# Side-chain swaps in an antibody Fv against a PH domain-containing protein

The surface that this antibody Fv covers is mostly helical, a strip of small and hydrophobic side chains bordered by charged ones. It belongs to a PH domain-containing protein from Bacteria candidate phyla. All structures and binding effects described here are computed, not measured.

Target sequence: MDVIKRTTGPETTNGSQWEVQLSVAPPPEWLEFFKQSGEASASATSPRPQRVVFDRASVVFKSDEDHVEQWIEAIDKWIASAEARYVMSLDEASRKRSLRLDDEARQRSRIQQLNDRFKNL

Starting Fv: VH: QVQLVQSGAEVKKPGASVKVSCKASGYTSKYQSIHWVRQAPGQGLEWVGWIVMKKDLEFYAQKFRGRVTMTRDTSISTAYMELSRLRSDDTAVYYCARQVLLDGDMALLYWGRGTLVTVSS VL: QAVLTQPPSVSGAPGQRVTISCTGSSSNIWGRNGVHWYQQLPGTAPKLLIYGNNKRPSGVPDRFSGSKSGTSASLAITGLQAEDEADYYCQSSDALGTTLVFGGGTQLTVL

In silico complex, binder last:
């Protein structure tokens, strides 16, 4: 129903490790999509989704003060990417389930026709 | 069978707004992703944006930000695209399309027949 | 913004093989979704022809094939038929998979 989104600005106690909160703890499949969202980077200081640490709804990254905004912009984009891909996986699962139920209904109807055909023998 | 049924052709004056609808039927899902793609006369396909039926999740091409709004009514499986402050170069056929996850790839598998929007003085 | 470049037109005689190229402005534009191809017959909506670089949806004949190498993708049509006369579009996504981009389209004429 609701999207997973960042609900706080970045906070720090030491100037080098920063934390934000999400609206809800993301499920494991969502976390996989998050980690797959970024591009390879040539810079060691460039944001990378693989360097983000999740603890329930808490999201932690390391940055000097000069790159915090860059990190937040990237994290928000990676959240959007994970949401987009996760919703597609839910749609695929729903579609596959509907197809399986239709197949099962056709098989039951087929079996009933066979039983009806021979019931008076 | 998935079908996307679009609203009828529209004639508008510059400065007006238009709202096009796209109703999905067949194997429907709360998580359907509906994309909007337009095609001006004699021109190529141009992506406008997309929306998810159940979640408050939408993405717009930068060119249309501030003028496009995509909405949905999940009770009737219908997506809407509204384009405001119309110009003559907004004259196009507006297609809706459903994105589907196929073997790990997200492609536009199902398309509506298009809605012609004509903007003229 | 990412750009996909296609030749504006190609032509071939019935029975021949034609190819349509699609070149990205950056290797990063291909993302994880690969390249998809759409056929648009005159006066109709686009139809998915190839997805994930080289896969065919059900109902698409195997004379249509796709490939990708580096920043370039290709659609090949063998045994060209008059009904193949259409516009062909390649499509990819941005690196995040949240926005789409189409090539400019290629008009195929069958002589």
């Amino acid at each position: 129903m609701d999207v997973i989104k960042r609900t706080t600005g970045p906070e720090t106690t030491n100037g080098s490790q920063w934390e934000v909160q999400l609206s809800v703890a993301p499920p494991p499949e969502w976390l996989e999509f998050f980690k797959q969202s970024g591009e390879a980077s040539a810079s060691a200081t460039s944001p990378r989704p693989q360097r983000v640490v999740f603890d329930r709804a808490s999201v932690v990254f390391k940055s000097d003060e000069d790159h915090v905004e860059q990190w937040i912009e990237a994290i928000d984009k990676w959240i959007a990417s994970a949401e987009a891909r996760y919703v597609m996986s839910l749609d695929e699962a729903s579609r596959k389930r509907s197809l399986r139920l239709d197949d099962e209904a056709r098989q039951r109807s087929r079996i009933q026709q066979l039983n009806d055909r021979f019931k008076n023998l | 069978q998935v079908q996307l049924v679009q609203s009828g052709a529209e004639v508008k004056k510059p400065g007006a707004s238009v709202k096009v609808s796209c109703k999905a039927s067949g194997y429907t899902s709360k998580y359907q992703s509906i994309h909007w793609v337009r095609q001006a006369p004699g021109q190529g396909l141009e992506w406008v944006g997309w929306i998810v039926m159940k979640k408050d999740l939408e993405f717009y091409a930068q060119k249309f930000r501030g003028r496009v709004t995509m909405t949905r009514d999940t009770s009737i499986s219908t997506a809407y695209m509204e384009l405001s402050r119309l110009r003559s170069d907004d004259t196009a056929v507006y297609y809706c399309a459903r994105q589907v996850l196929l073997d790990g790839d997200m492609a536009l598998l199902y398309w509506g027949r298009g809605t012609l929007v004509t903007v003229s003085s | 913004q990412a750009v996909l470049t296609q030749p504006p037109s190609v032509s071939g005689a019935p029975g021949q093989r034609v190819t349509i190229s699609c070149t990205g402005s950056s290797s990063n534009i291909w993302g994880r979704n690969g390249v998809h191809w759409y056929q648009q017959l005159p006066g109709t909506a686009p139809k998915l022809l190839i997805y994930g670089n080289n896969k065919r949806p059900s109902g698409v004949p195997d004379r249509f094939s796709g490939s990708k190498s580096g920043t370039s993708a290709s659609l090949a049509i063998t045994g060209l038929q008059a009904e193949d006369e259409a516009d062909y579009y390649c499509q990819s996504s941005d690196a995040l998979g949240t926005t789409l981009v189409f090539g400019g389209g290629t008009q195929l004429t069958v002589l």

Binder residues carry the prefix H: for the heavy chain or L: for the light chain, while target residues have none. Numbering is sequential along each chain and follows no antibody scheme.

The helical strip runs from Lys77 to Asp102. In the starting model, CDR-H2 covers Ala80, Glu83, Ala84 and Val87, CDR-H3 lies over Met88, and CDR-H1 reaches from Val87 to Leu99. The light chain meets Lys77, Ser81 and Arg85, along with Gln36 and Glu39 nearby. Each step makes one or more swaps in the incumbent, the best design so far, and is judged against it.

## Step 1: L:A95N

As far as binding the target goes, L:A95N is predicted to be neutral. L:Ala95 in CDR-L3 rests against Glu39, in a target loop, and asparagine does the same. The larger, polar side chain appears to fit without adding anything, and the starting design remains the incumbent.

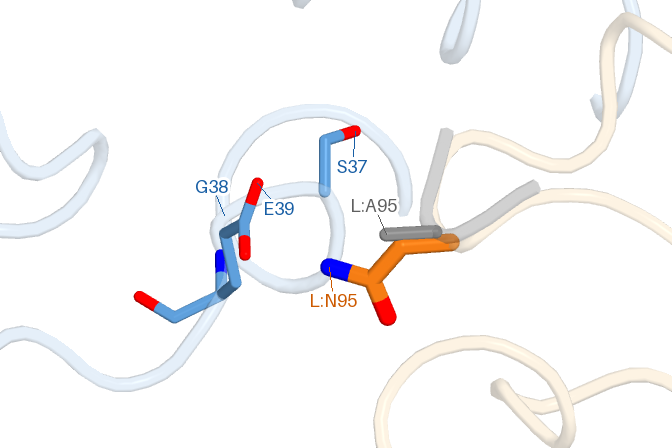
L:A95N is shown with the old side chain in gray, the new one in orange, and target residues Ser37, Gly38 and Glu39 in blue. Each close-up shows one of several predicted models, with close polar atoms joined by dashes; the text counts only contacts that most of the models share.

## Step 2: H:L57W/V100I/L101Y

Compared with the incumbent, H:L57W/V100I/L101Y is predicted to reduce affinity. Beforehand, H:Leu57 lies against Glu83, H:Val100 against Arg95, and H:Leu101 against Met88 and Glu92. The variant cannot be placed reliably on the target, so its contacts are unknown. All three swaps add bulk, which suggests crowding, but none can be singled out. The set is dropped.

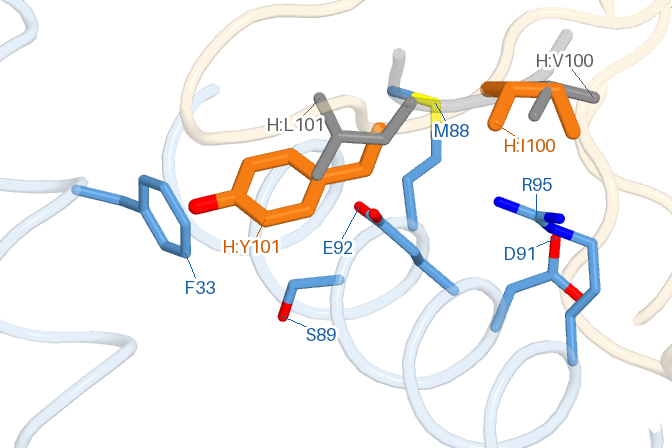
H:L101Y and H:V100I are shown with target residues including Met88, Glu92 and Arg95.

## Step 3: H:F59W

Swapping in H:F59W is expected to leave the Fv a far weaker binder. H:Phe59 in CDR-H2 covers Ala80 and Ala84, whose small side chains let a flat ring approach the helix closely. With tryptophan, no dependable model of the complex emerges. A reasonable inference is that the larger indole does not fit this space, even though it is also aromatic. Phenylalanine stays.

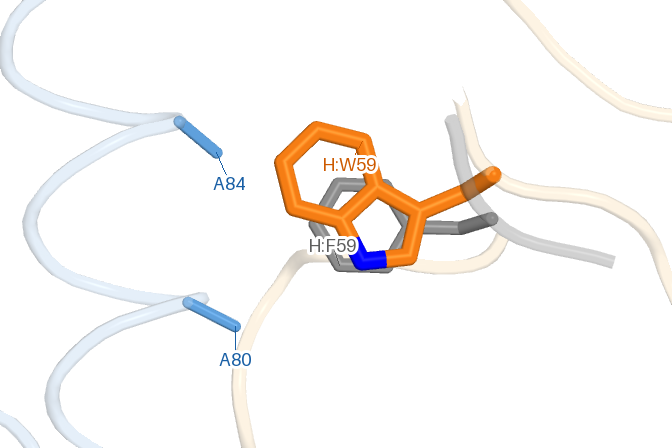
H:F59W is shown with target residues Ala80 and Ala84.

## Step 4: H:W50V

For target binding, H:W50V is predicted to be detrimental. H:Trp50 also sits against Ala84, and the valine variant has no well-defined bound position. Valine is hydrophobic but probably too short to reach the alanine. Together with step 3, this suggests that side-chain size matters in both directions around Ala84. The incumbent is unchanged.

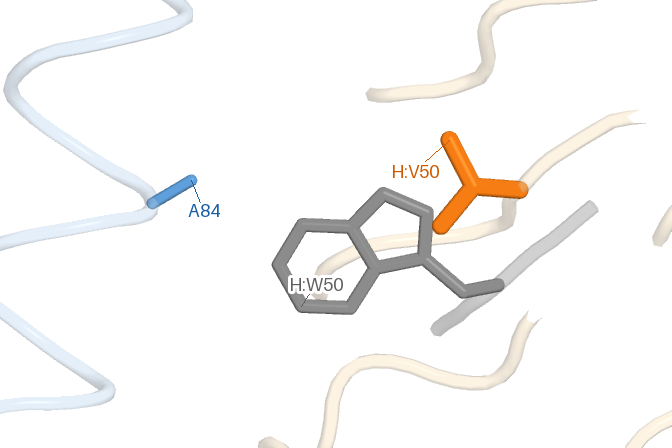
H:W50V is shown with target residue Ala84.

## Step 5: H:W50V and L:N28K/A95G

Relative to the incumbent, H:W50V with L:N28K/A95G is predicted to reduce affinity sharply. Besides removing the ring at Ala84, the set alters L:Asn28, which grazes Glu39, and L:Ala95, which rests against it. A lysine near a glutamate might seem attractive, but the model is too uncertain to show any pairing. The loss exceeds that of H:W50V alone, so the light-chain swaps probably add a cost, separately or together. None is kept.

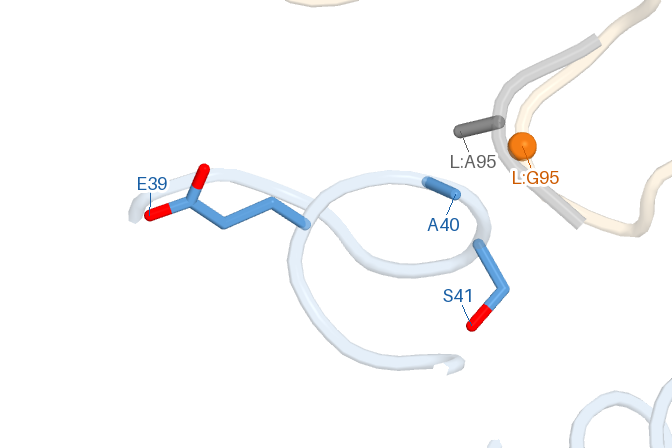
L:A95G is shown with target residues Glu39, Ala40 and Ser41.

## Step 6: H:Y31V/L57I/F59Y

With H:Y31V/L57I/F59Y, the Fv is expected to bind far more weakly. H:Tyr31 in CDR-H1 spans Val87, Leu90 and Asp91, while H:Leu57 meets Glu83 and H:Phe59 covers Ala80 and Ala84. The variant yields no trustworthy complex. Valine probably cannot cover what the tyrosine did, although the altered branching at H:57 or the added hydroxyl at H:59 could also be responsible. The incumbent stands.

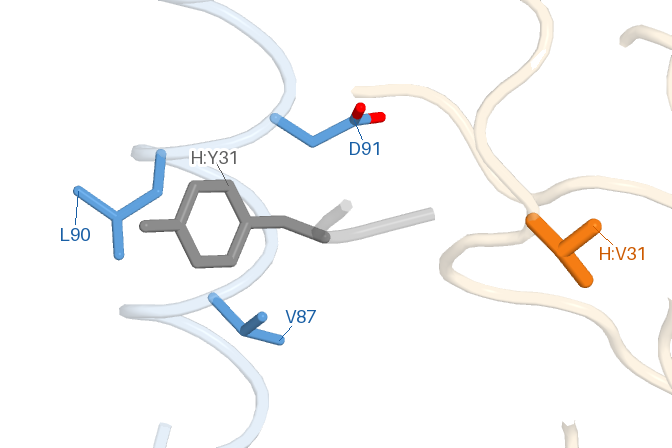
H:Y31V is shown with the variant laid onto the earlier design's pose, beside target residues Val87, Leu90 and Asp91.

## Step 7: H:Q32M

Where binding is concerned, H:Q32M is predicted to be beneficial. H:Gln32 in CDR-H1 only brushes Asp91, and methionine does likewise, so the contacts do not explain the gain. A nonpolar side chain of similar length may settle better within the binder and steady the loop. This variant becomes the incumbent.

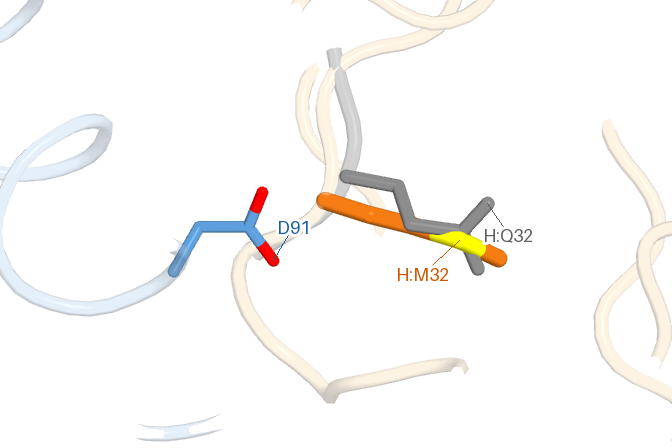
H:Q32M is shown with target residue Asp91.

## Step 8: H:L57I/R98D/L101F

Against the new incumbent, H:L57I/R98D/L101F is predicted to lower affinity greatly. H:Arg98 in CDR-H3 forms a salt bridge with Asp91, and aspartate would replace that attraction with a like charge. This is a plausible cause, but the leucines that meet Glu83, Met88 and Glu92 change too, and the variant's placement is too uncertain to separate the effects. The swaps are discarded.

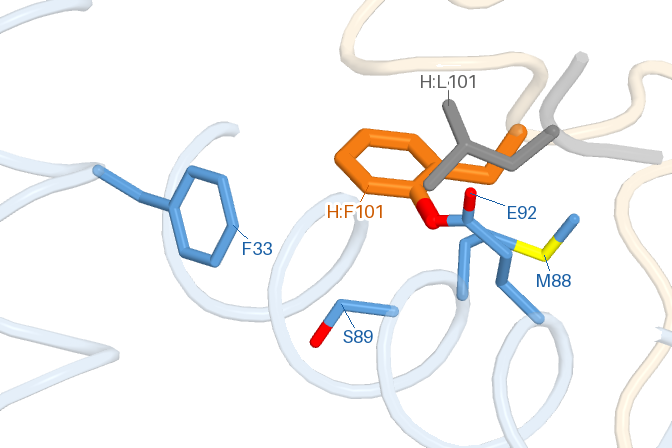
H:L101F is shown with target residues Phe33, Met88, Ser89 and Glu92.

## Step 9: H:T28G/Q99D/L102E

Introducing H:T28G/Q99D/L102E is expected to give a much weaker binder. H:Gln99 lies against Met88, whereas H:Thr28 and H:Leu102 only skim Ser94 and Arg95, respectively. No reliable bound structure is obtained afterward. A carboxylate beside hydrophobic Met88 could be costly to bury, added negative charge could repel Asp91 and Glu92, and glycine could loosen CDR-H1. The incumbent is retained.

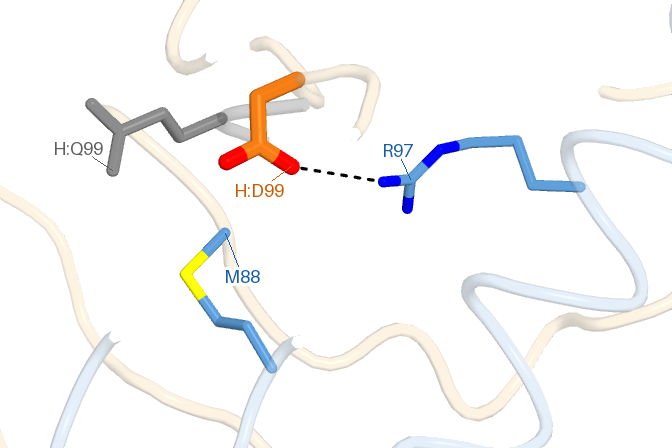
H:Q99D is shown with target residues Met88 and Arg97.

## Step 10: H:S29D

In its computed effect on binding, H:S29D is detrimental. H:Ser29 hydrogen-bonds to Asp91, whereas aspartate instead contacts Ser94 and hydrogen-bonds there. Elsewhere, L:Arg32 is no longer close to the like charge of Arg85, but any relief is evidently insufficient. A serine hydroxyl can donate a hydrogen bond to a carboxylate and a charged aspartate cannot, so losing the Asp91 bond is the likely cost. Serine stays.

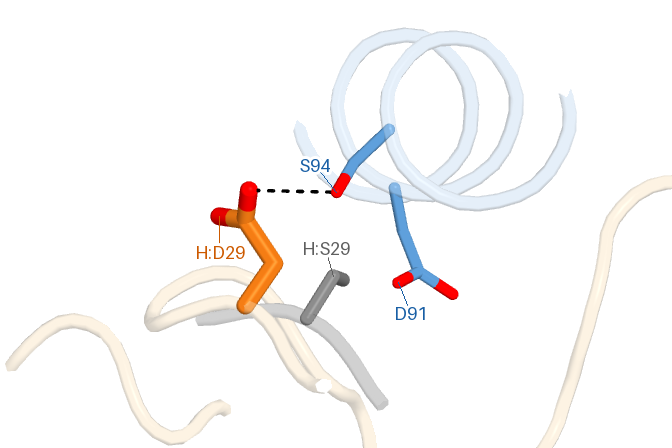
H:S29D is shown with target residues Asp91 and Ser94.

## Step 11: H:K54G

Compared with the incumbent, H:K54G is predicted to enhance affinity. H:Lys54 in CDR-H2 has no consistent contact with the target, and glycine makes only a glancing one with Met1. So slight a contact hardly explains the gain. Glycine may ease the loop's turn or leave room for the target's N-terminus. The swap joins H:Q32M in the incumbent.

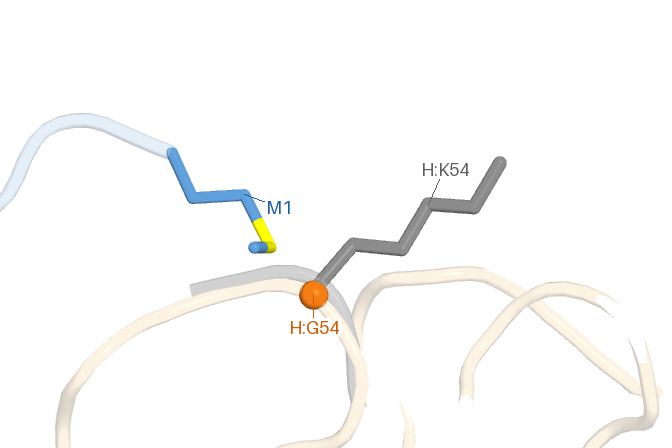
H:K54G is shown with target residue Met1.

## Step 12: H:K55P/Q99N and L:A95S

Swapping in H:K55P/Q99N and L:A95S is expected to leave the Fv about as good a binder as before. H:Lys55 lies against Val3 and forms a salt bridge with Glu83, and proline exchanges these for contact with Met1. H:Asn99 keeps the glutamine's contact with Met88, while L:Ser95 only grazes Glu39 and Arg85 where alanine rested on Glu39. The salt bridge thus seems dispensable, at least in this combination. The swaps are not carried forward.

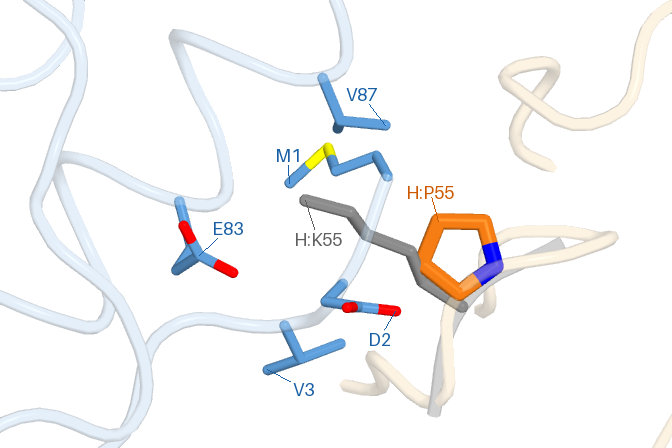
H:K55P is shown with target residues including Met1, Val3 and Glu83.

## Step 13: L:A95N

As far as binding goes, L:A95N is again predicted to be neutral, now in the presence of H:Q32M/K54G. Asparagine keeps the alanine's contact with Glu39, and the residue adds a backbone hydrogen bond to Arg85. A new hydrogen bond need not bring a net gain, perhaps because its partners must first give up bonds to water. The incumbent keeps alanine.

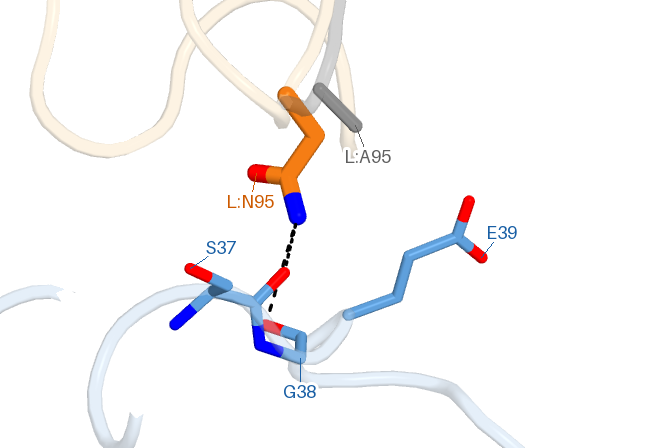
L:A95N is shown with target residues Ser37, Gly38 and Glu39.

## Step 14: H:E58I and L:W30G/A95N

Relative to the incumbent, H:E58I with L:W30G/A95N is predicted to raise affinity. Neither H:58 nor L:30 holds a lasting contact with the target before or after. At L:95, contact with Glu39 gives way to a backbone hydrogen bond to Arg85. Elsewhere, L:Leu96 gains a backbone hydrogen bond to Arg85, H:Val100 regains its contact with Arg95, and L:Thr98 leaves Ser81.

Because L:A95N alone is neutral, the gain probably requires at least one of the other swaps, possibly acting through loop shape. All three enter the incumbent.

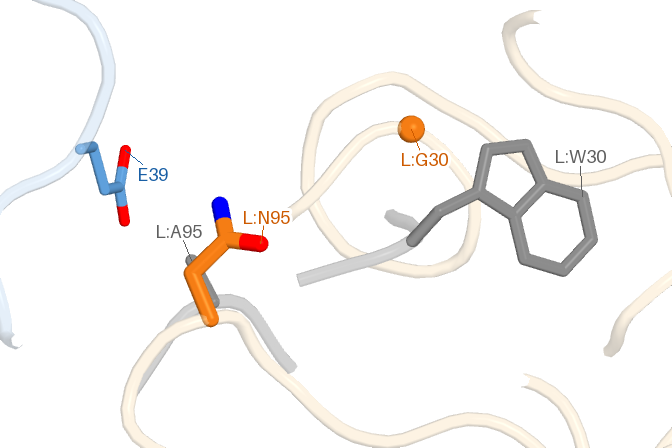
L:A95N and L:W30G are shown with target residue Glu39.

## Step 15: H:S29T/R98K and L:N95S

With H:S29T/R98K and L:N95S, the Fv is expected to be a far weaker binder. Threonine keeps the hydrogen bond to Asp91, and lysine keeps the salt bridge while avoiding the arginine's closeness to Arg95. L:Ser95 loses the backbone bond to Arg85 and rests on Glu39. Elsewhere, H:Tyr27 shifts to Arg95, giving up its contacts with Leu99 and Asp102, including a hydrogen bond to the latter, while H:Ser33 and H:Trp50 gain contact with Met88.

These conservative swaps appear to disturb the wider fit, though no single one can be blamed. The incumbent is unchanged.

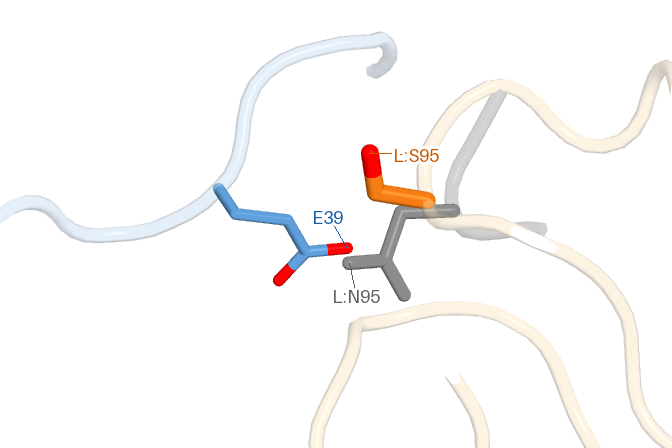
L:N95S is shown with target residue Glu39.

## Step 16: H:S29L

For target binding, H:S29L is predicted to be detrimental. Leucine cannot make the serine's hydrogen bond to Asp91 and finds no stable contact in its place. H:Tyr27 also loses its packing and hydrogen bond with Asp102. As in step 10, the result suggests that this position favors a small hydrogen-bond donor. Serine is retained.

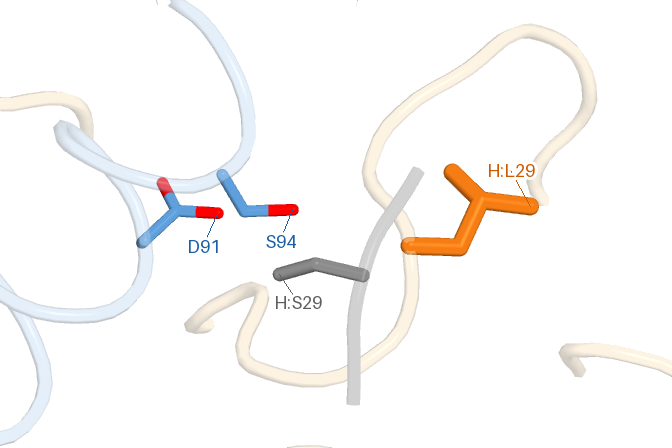
H:S29L is shown with target residues Asp91 and Ser94.

## Step 17: L:R32G

Compared with the incumbent, L:R32G is predicted to preserve affinity. L:Arg32 in CDR-L1 lies against Gln36 and hydrogen-bonds to its backbone, but also sits near the positive charge of Arg85. Glycine removes all of this, and L:Asn33 loses its hydrogen bond to Arg85. Lost attraction and relieved repulsion may roughly cancel. The incumbent keeps arginine.

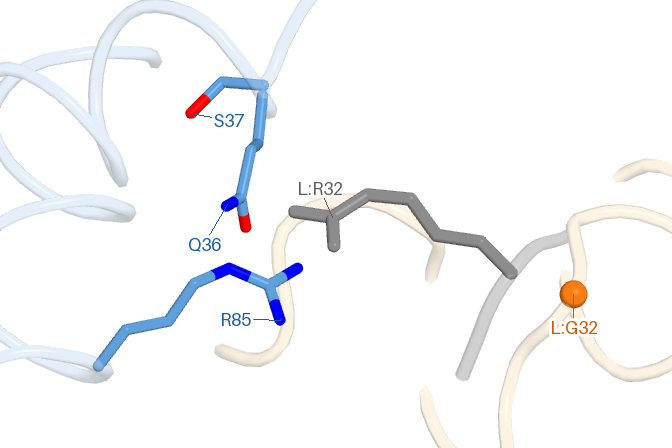
L:R32G is shown with target residues Gln36, Ser37 and Arg85.

## The design with H:Q32M/K54G/E58I and L:W30G/A95N

The best design of the series is the incumbent from step 14, which is predicted to bind far better than the starting Fv and has a confidently modelled interface.

Final Fv: VH: QVQLVQSGAEVKKPGASVKVSCKASGYTSKYMSIHWVRQAPGQGLEWVGWIVMGKDLIFYAQKFRGRVTMTRDTSISTAYMELSRLRSDDTAVYYCARQVLLDGDMALLYWGRGTLVTVSS VL: QAVLTQPPSVSGAPGQRVTISCTGSSSNIGGRNGVHWYQQLPGTAPKLLIYGNNKRPSGVPDRFSGSKSGTSASLAITGLQAEDEADYYCQSSDNLGTTLVFGGGTQLTVL

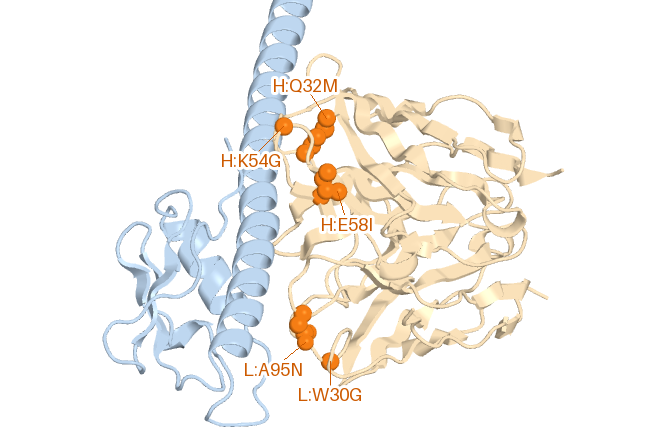
The whole final complex is shown with the target in pale blue, the binder in pale orange, and the side chains that differ from the start as orange spheres.

## What this target wants from a binder

The predictions favor closely sized aromatic and aliphatic side chains along the helical strip. The clearest cases are tryptophan at H:50 over Ala84 and phenylalanine at H:59 over Ala80 and Ala84. H:Tyr31 on Val87 and Leu90, H:Leu57 on Glu83 and H:Leu101 on Met88 extend this cover, although their importance is inferred only from combined swaps.

Among polar contacts, the favored design meets Asp91 with a small donor, H:Ser29, and a positive partner, H:Arg98. It also offers Asp102 a hydrogen bond from H:Tyr27 and engages Arg85 through backbone bonds with CDR-L3. The peripheral contacts of H:Lys55 and L:Arg32 appear more negotiable. The predicted gains involve positions with little direct contact: methionine at H:32, glycine at H:54, and H:Ile58 with L:Gly30 in the company of L:Asn95.

The predictions argue against shrinking H:50, enlarging H:59 and removing the hydroxyl at H:29. With less certainty about the individual swaps, they also disfavor adding acidic residues to CDR-H3, adding bulk at several contact positions at once, and stacking even conservative swaps among the partners of Asp91 and Arg85.